Biochemist: The target is an ASCH domain-containing protein from Alteromonadales.

Its sequence: MQPLNNQTEIALLISDFNKETDQAISSLPAWYFCDNEIDANDCAQLVLQKVKTATTSSLYWFEHNNEALPQVGDLNIFTNWQGKPLGIIETTDVTITPYNEITAAYAALEGEGDKSLAYWNKVHWAYYQRELADTPFQCNKTMPLVCERFKLIFTAAHPLQTRATNEK

The starting nanobody, numbered sequentially along the chain: QLQLVESGGGLVQPGGSLRLSCEASGFTSPPEFMGWYRQAPGKQRELVAFISSGDDPIYADSVKGRFTISRDNAKNTVYLQMNSLRPEDTAIYYCAAYYQESMSLYRYWGKGTPVTVSS

A model of the two together, with the target as the first chain:
């Protein structure tokens, strides 16, 4: 069988979720983590393993992109770098915290590397430097971070292997 | 009810100064972050300056060195001292507050105060 395109796979994921949960959702936001293929794919796998249960964007990202702040109960499709939908996460907690006040306990929820605050600082400082490069702001130790916790509530079925049910 | 009330806007000549104030009322604890955005006609609203409850300020590059943000947590008030004003600073200036309550983050907006810089 031929691979499905991402939009078709997204529609199938939503259809499967609706059927499983008796809901009628017509669309959901779909996005990948981070800003490069390796990190986006690594983060997606950590979410599938339920090791990654948090994500941290700068407030500037929301304001620069004219995005609403996340809200408790929001549903989002996360993808790999190529946009293939992998599952649905539900936002469970949203806080705003200065960069230098991120705790080791929170950093561990992002699940990256050895889960240490030191590793979190290394990769996130580098990430925010790239994110702010085209903005009027400079990366700094007190910048506001939007700290979002979430849970994995649904996983995409493999088109051939995991969808071994009746076709309609 | 929860409110942000700005004051201090007006007409000023280039090189002049203004001091904006924003009083937050109805909050049971100080908002985690307070700050200022501005929107010029036909432009997107842009962040100007933020300050945390720990008095750590952040500025946009375009205002750094000319504007100073400060905060009085006892009064739940944030101030923006604007010096060396230029015509490109002309905008409606909006106060914003970010308030954490348990598991939720809320954003509140003021009504805006106009600032015009022209001769």
């Amino acid at each position: 069988m031929q691979p499905l395109n991402n939009q078709t796979e997204i529609a199938l994921l939503i259809s499967d979720f609706n059927k499983e949960t008796d809901q009628a959702i017509s669309s959901l936001p779909a996005w990948y983590f981070c800003d490069n293929e390796i990190d986006a794919n690594d983060c997606a796998q950590l979410v599938l393993q339920k090791v990654k249960t948090a994500t941290t964007s700068s407030l500037y990202w929301f304001e620069h992109n004219n995005e609403a702040l996340p809200q408790v109960g929001d549903l989002n499709i996360f993808t790999n770098w190529q946009g293939k939908p992998l599952g649905i996460i539900e936002t469970t907690d949203v806080t705003i915290t200065p960069y230098n006040e991120i705790t080791a306990a929170y950093a561990a929820l992002e699940g990256e590397g050895d889960k240490s605050l030191a590793y979190w600082n290394k990769v996130h400082w580098a990430y925010y430097q790239r994110e702010l490069a085209d903005t009027p702001f400079q990366c700094n130790k007190t910048m506001p971070l939007v700290c979002e916790r979430f849970k994995l509530i649904f996983t995409a079925a493999h088109p051939l292997q995991t969808r071994a049910t009746n076709e309609k | 009810q929860l409110q942000l009330v700005e004051s201090g806007g007006g007409l000023v000549q280039p090189g002049g100064s203004l001091r904006l104030s924003c009083e937050a009322s109805g909050f049971t604890s100080p908002p985690e972050f307070m700050g200022w955005y501005r929107q010029a006609p036909g432009k997107q609203r842009e962040l100007v300056a933020f300050i945390s409850s720990g008095d750590d300020p952040i500025y946009a590059d375009s205002v750094k060195g000319r504007f100073t943000i400060s905060r009085d947590n006892a009064k739940n008030t944030v101030y923006l001292q604007m010096n060396s004003l230029r015509p490109e600073d002309t905008a409606i200036y909006y106060c914003a507050a970010y308030y954490q309550e348990s598991m939720s983050l809320y954003r509140y907006w003021g009504k805006g105060t106009p600032v015009t810089v022209s001769s």

Structural biologist: Every structure and shift in binding here is predicted, not measured.

Biochemist: Binder S104, in CDR3, grazes target V72 and V94. Does binding survive S104D intact?

Structural biologist: No, it is predicted to weaken, so the start remains the working design. No reliable pose emerges, but a charge may be unwelcome beside two valines.

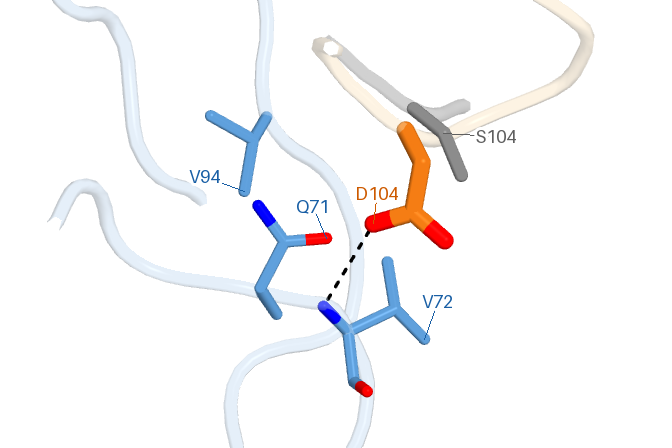
S104D near target Q71, V72 and V94, with the old side chain gray, the new one orange and target residues blue. These views use one predicted model apiece and draw its polar contacts as dashes; the description keeps to bonds found in a majority of the models.

Biochemist: In CDR1, E32 rests against target I96. Could E32D boost binding?

Structural biologist: No, it is predicted to reduce binding. The mutant's placement is uncertain; perhaps the shorter aspartate cannot reach I96.

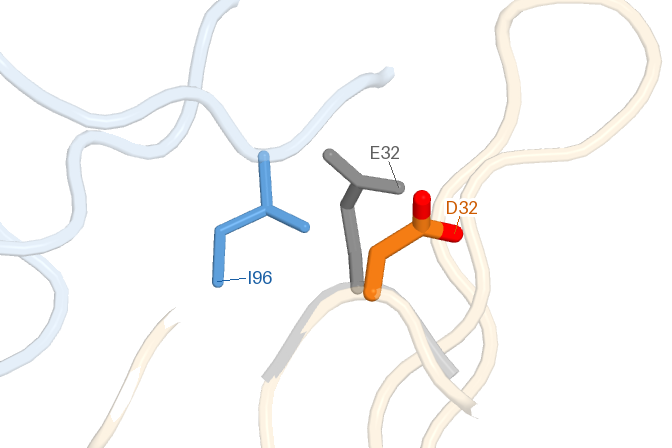
E32D, overlaid on the earlier pose, beside target I96.

Biochemist: Its neighbour F33 lies against target I96, T97, P98 and P144. Does F33W improve binding?

Structural biologist: No, predicted binding is far worse. Without a dependable pose, I can only infer that tryptophan is too large for a site that suits phenylalanine.

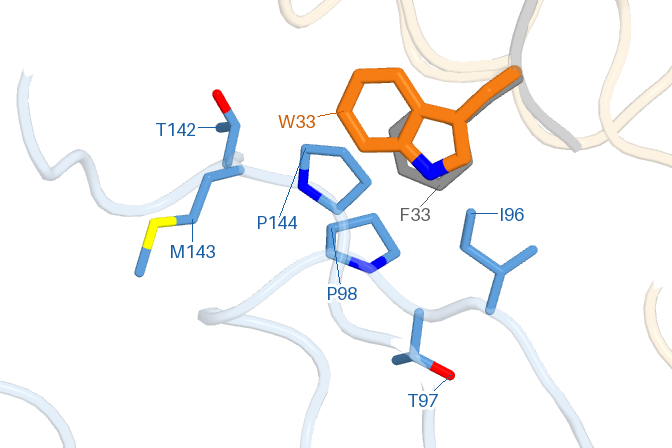
F33W, overlaid on the earlier pose, with target I96, T97, P98 and P144.

Biochemist: Q100, in CDR3, brushes target T95. Is Q100F likely to gain or lose affinity?

Structural biologist: It is expected to lose affinity. The new contacts are unclear, though a rigid ring may crowd this target strand.

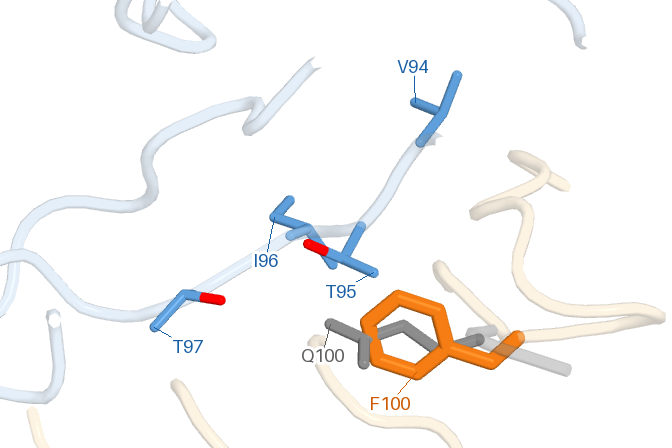
Q100F, overlaid on the earlier pose, along target V94 to T97.

Biochemist: L105, also in CDR3, nestles against target L69, V94 and I96. Should L105Y count as a gain-of-binding mutant?

Structural biologist: No, the predicted loss is large, with no convincing pose. Tyrosine's bulk and hydroxyl probably suit this hydrophobic patch poorly.

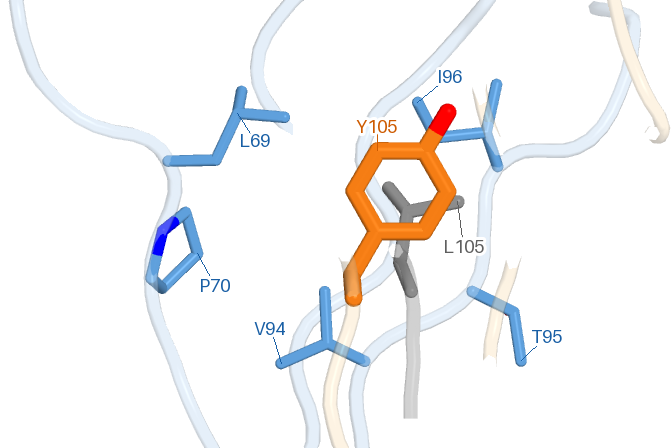
L105Y with target L69, V94 and I96.

Biochemist: Y59, in CDR2, just reaches target F137. Tell me whether Y59W gains or loses affinity.

Structural biologist: Neither; computed affinity is about the same. Tryptophan makes the same glancing contact, so its extra surface apparently goes unused. Y59 stays.

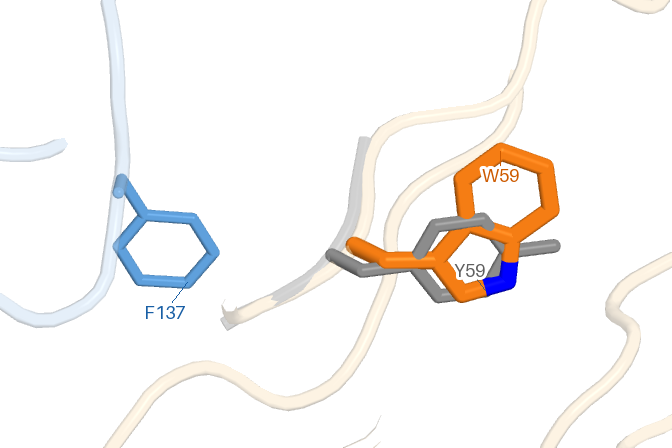
Y59W beside target F137.

Biochemist: S52, in the same loop, lightly touches target P98. Does binding survive S52L intact?

Structural biologist: No, it weakens in the prediction. The pose is unresolved, but there may be too little room for leucine.

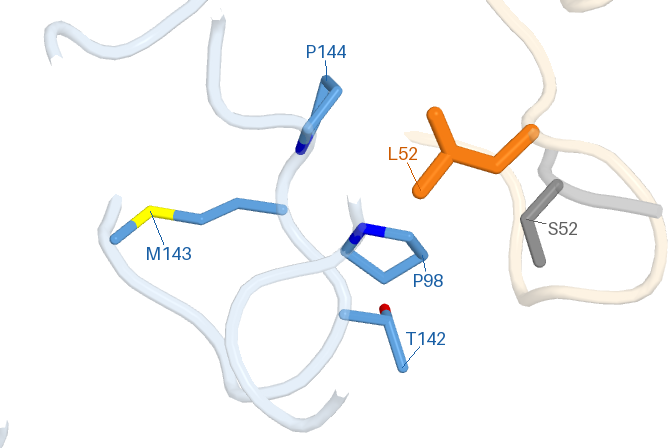
S52L with target P98 and T142 to P144.

Biochemist: Back to binder L105, against target L69, V94 and I96. Could L105F boost binding?

Structural biologist: No, modelled binding falls, though less than with tyrosine. There is no trustworthy pose, but the ring itself seems a poor fit even without the hydroxyl.

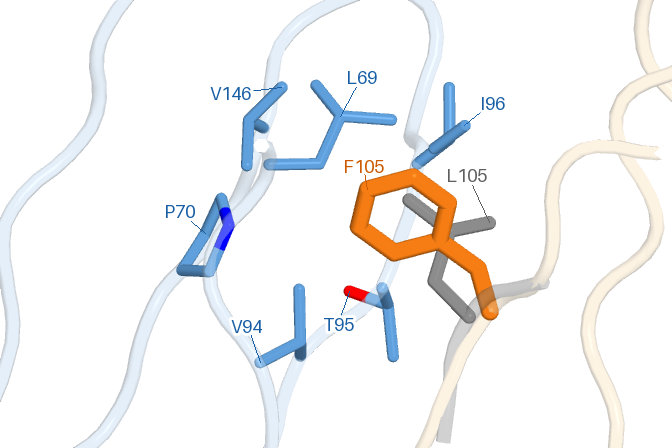
L105F with target L69, V94, I96 and V146.

Biochemist: I58, in CDR2, sits against target F137, M143 and P144. Does I58N improve on the starting design?

Structural biologist: Yes, predicted binding is far better, and this becomes the working design. Asparagine hydrogen-bonds to target Y60, N140 and T142, including the T142 backbone, and still touches M143. Binder R107 loses contact with target L69. The amide probably satisfies polar groups that isoleucine cannot.

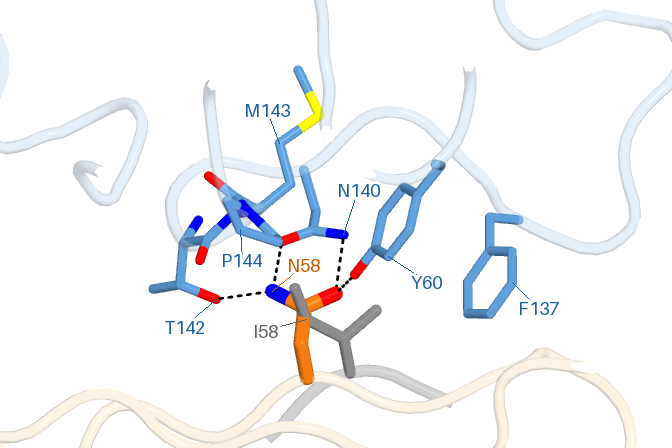
I58N among target Y60, F137, N140, T142, M143 and P144.

Biochemist: Y98, in CDR3, contacts target L59, L69 and I96 and hydrogen-bonds to E63. Is Y98M likely to gain or lose affinity?

Structural biologist: Neither; affinity is expected to hold, and Y98 stays. Methionine keeps only the I96 contact, and the contacts don't explain why that costs so little.

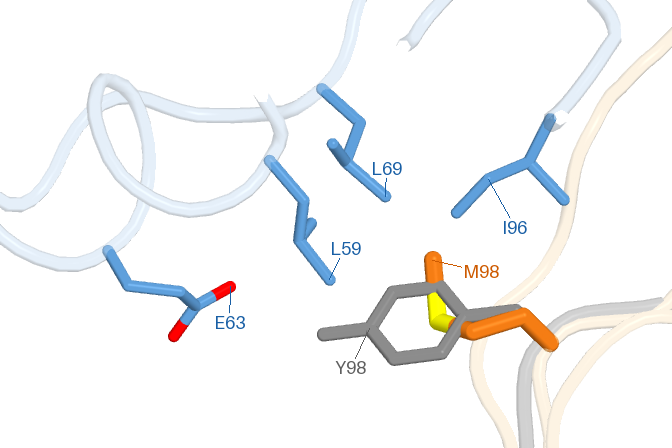
Y98M with target L59, E63, L69 and I96.

Biochemist: Binder N58 now bonds to target Y60, N140 and T142. Should N58D count as a gain of binding?

Structural biologist: No, it is predicted to be neutral, and N58 stays. Aspartate keeps the bonds to Y60 and N140 but not T142, suggesting that the first two matter most.

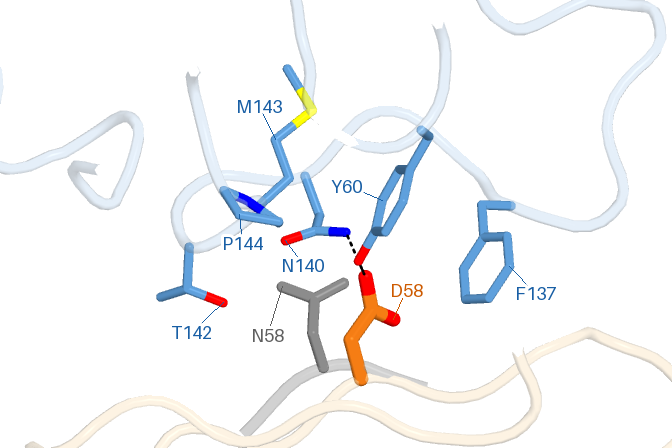
N58D with target Y60, N140 and T142.

Biochemist: M103, in CDR3, leans on target D93 and pairs backbone to backbone with V94. Does M103G gain or lose affinity?

Structural biologist: Neither; modelled affinity holds, and M103 stays. The D93 contact goes, as does binder F33's with target T97. The backbone hydrogen bond persists and is probably this position's main contribution.

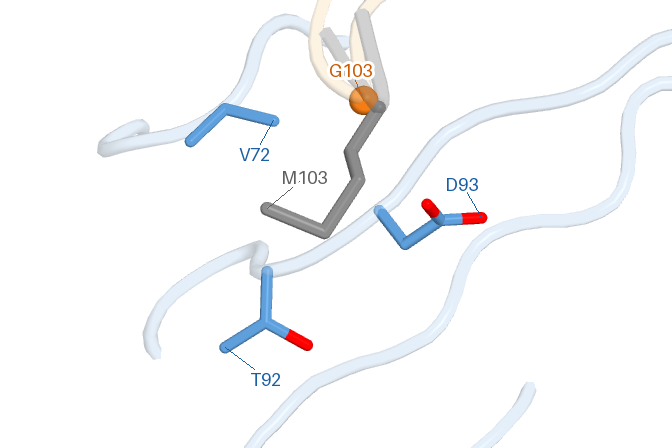
M103G with target V72, T92 and D93.

Biochemist: In the working design, binder Q100 rests on target T95. Does binding survive Q100V intact?

Structural biologist: Yes, and it is predicted to improve, so the change is kept. Valine still contacts T95, while binder P57 and N58 each lose a hydrogen bond to target T142. A compact side chain may fit the strand better, but the contacts alone don't explain the gain.

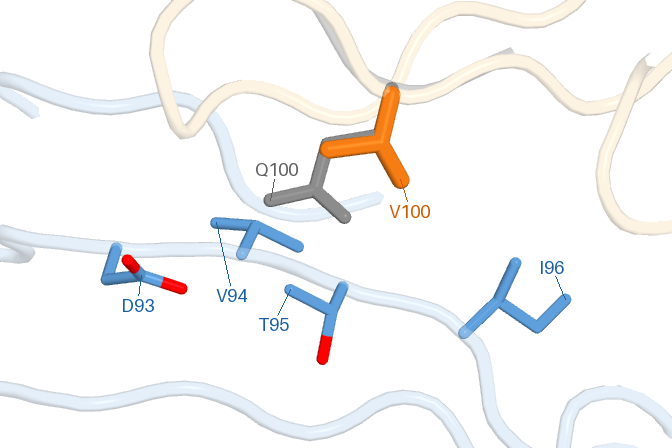
Q100V along target D93 to I96.

Biochemist: Binder L105 now contacts target V94 and I96. Could L105I boost binding?

Structural biologist: No, predicted binding drops, so leucine stays. Isoleucine adds contacts with target L69, T95 and V146, and hydrogen bonds appear elsewhere, which leaves the loss unexplained. As with the rings, shape may matter more than hydrophobicity.

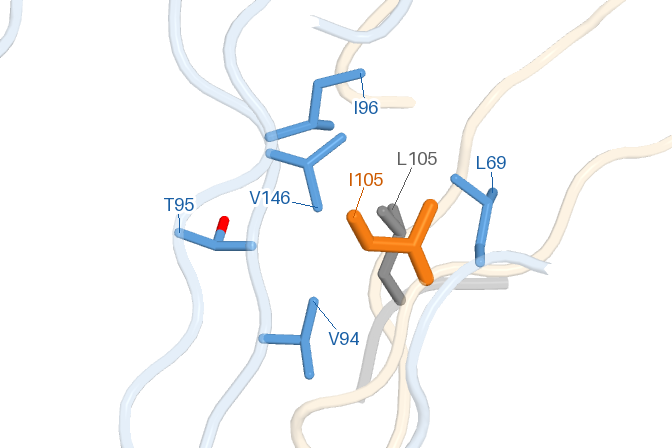
L105I with target L69, V94, T95, I96 and V146.

Biochemist: D55, in CDR2, has no lasting target contact, and binder V100 touches target T95. Do D55G and V100N together improve binding?

Structural biologist: Yes, in the prediction, and both are kept. N100 retains T95 and hydrogen-bonds to the backbone of target I96. Binder F50, N58 and L105 gain contacts with target P144, Y60 and T95 respectively, although N58 loses its bond to the T142 backbone. Binder D56 also no longer sits near the like-charged target E101. The new bond or a more flexible CDR2 could help, but neither change can be credited alone.

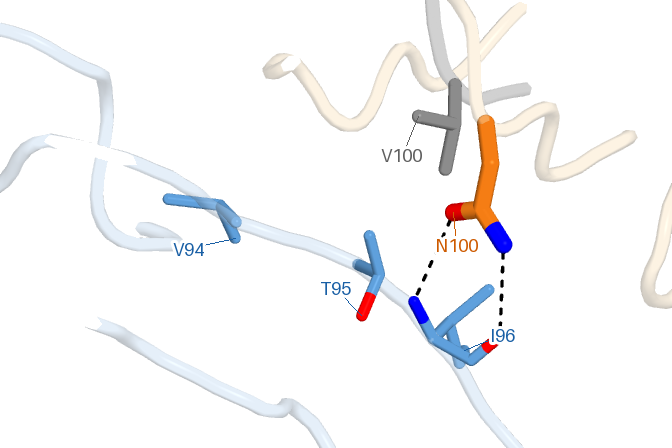
V100N with target V94, T95 and I96.

Biochemist: Which design is best overall?

Structural biologist: The one carrying D55G, I58N and Q100N, which is predicted to bind far better than the start, with a confidently modelled interface.

Its sequence: QLQLVESGGGLVQPGGSLRLSCEASGFTSPPEFMGWYRQAPGKQRELVAFISSGGDPNYADSVKGRFTISRDNAKNTVYLQMNSLRPEDTAIYYCAAYYNESMSLYRYWGKGTPVTVSS

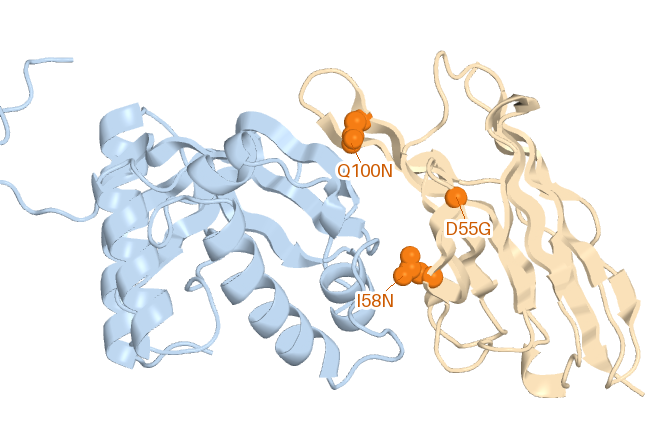
The final complex, with the target pale blue, the binder pale orange and side chains that differ from the start as orange spheres.

Biochemist: So what does this target want from a binder?

Structural biologist: The predictions favor closely fitted hydrophobic side chains around target I96: phenylalanine at binder position 33 and leucine at 105. Along that strand, binder 103 and 105 pair with the backbone of target V94, and position 100 does best with something compact, either valine or, alongside G55, asparagine. At binder 58 they favor asparagine or aspartate, reaching target Y60 and N140.

Binder Y37, Y98 and R107 make polar contacts with target E63, while binder L47 and A60 cover target F137. Of these, only Y98 is varied, and it tolerates methionine.

The predictions argue against bulky replacements at binder 33, 52 and 100, aromatic rings or isoleucine at 105, and aspartate at 32 or 104.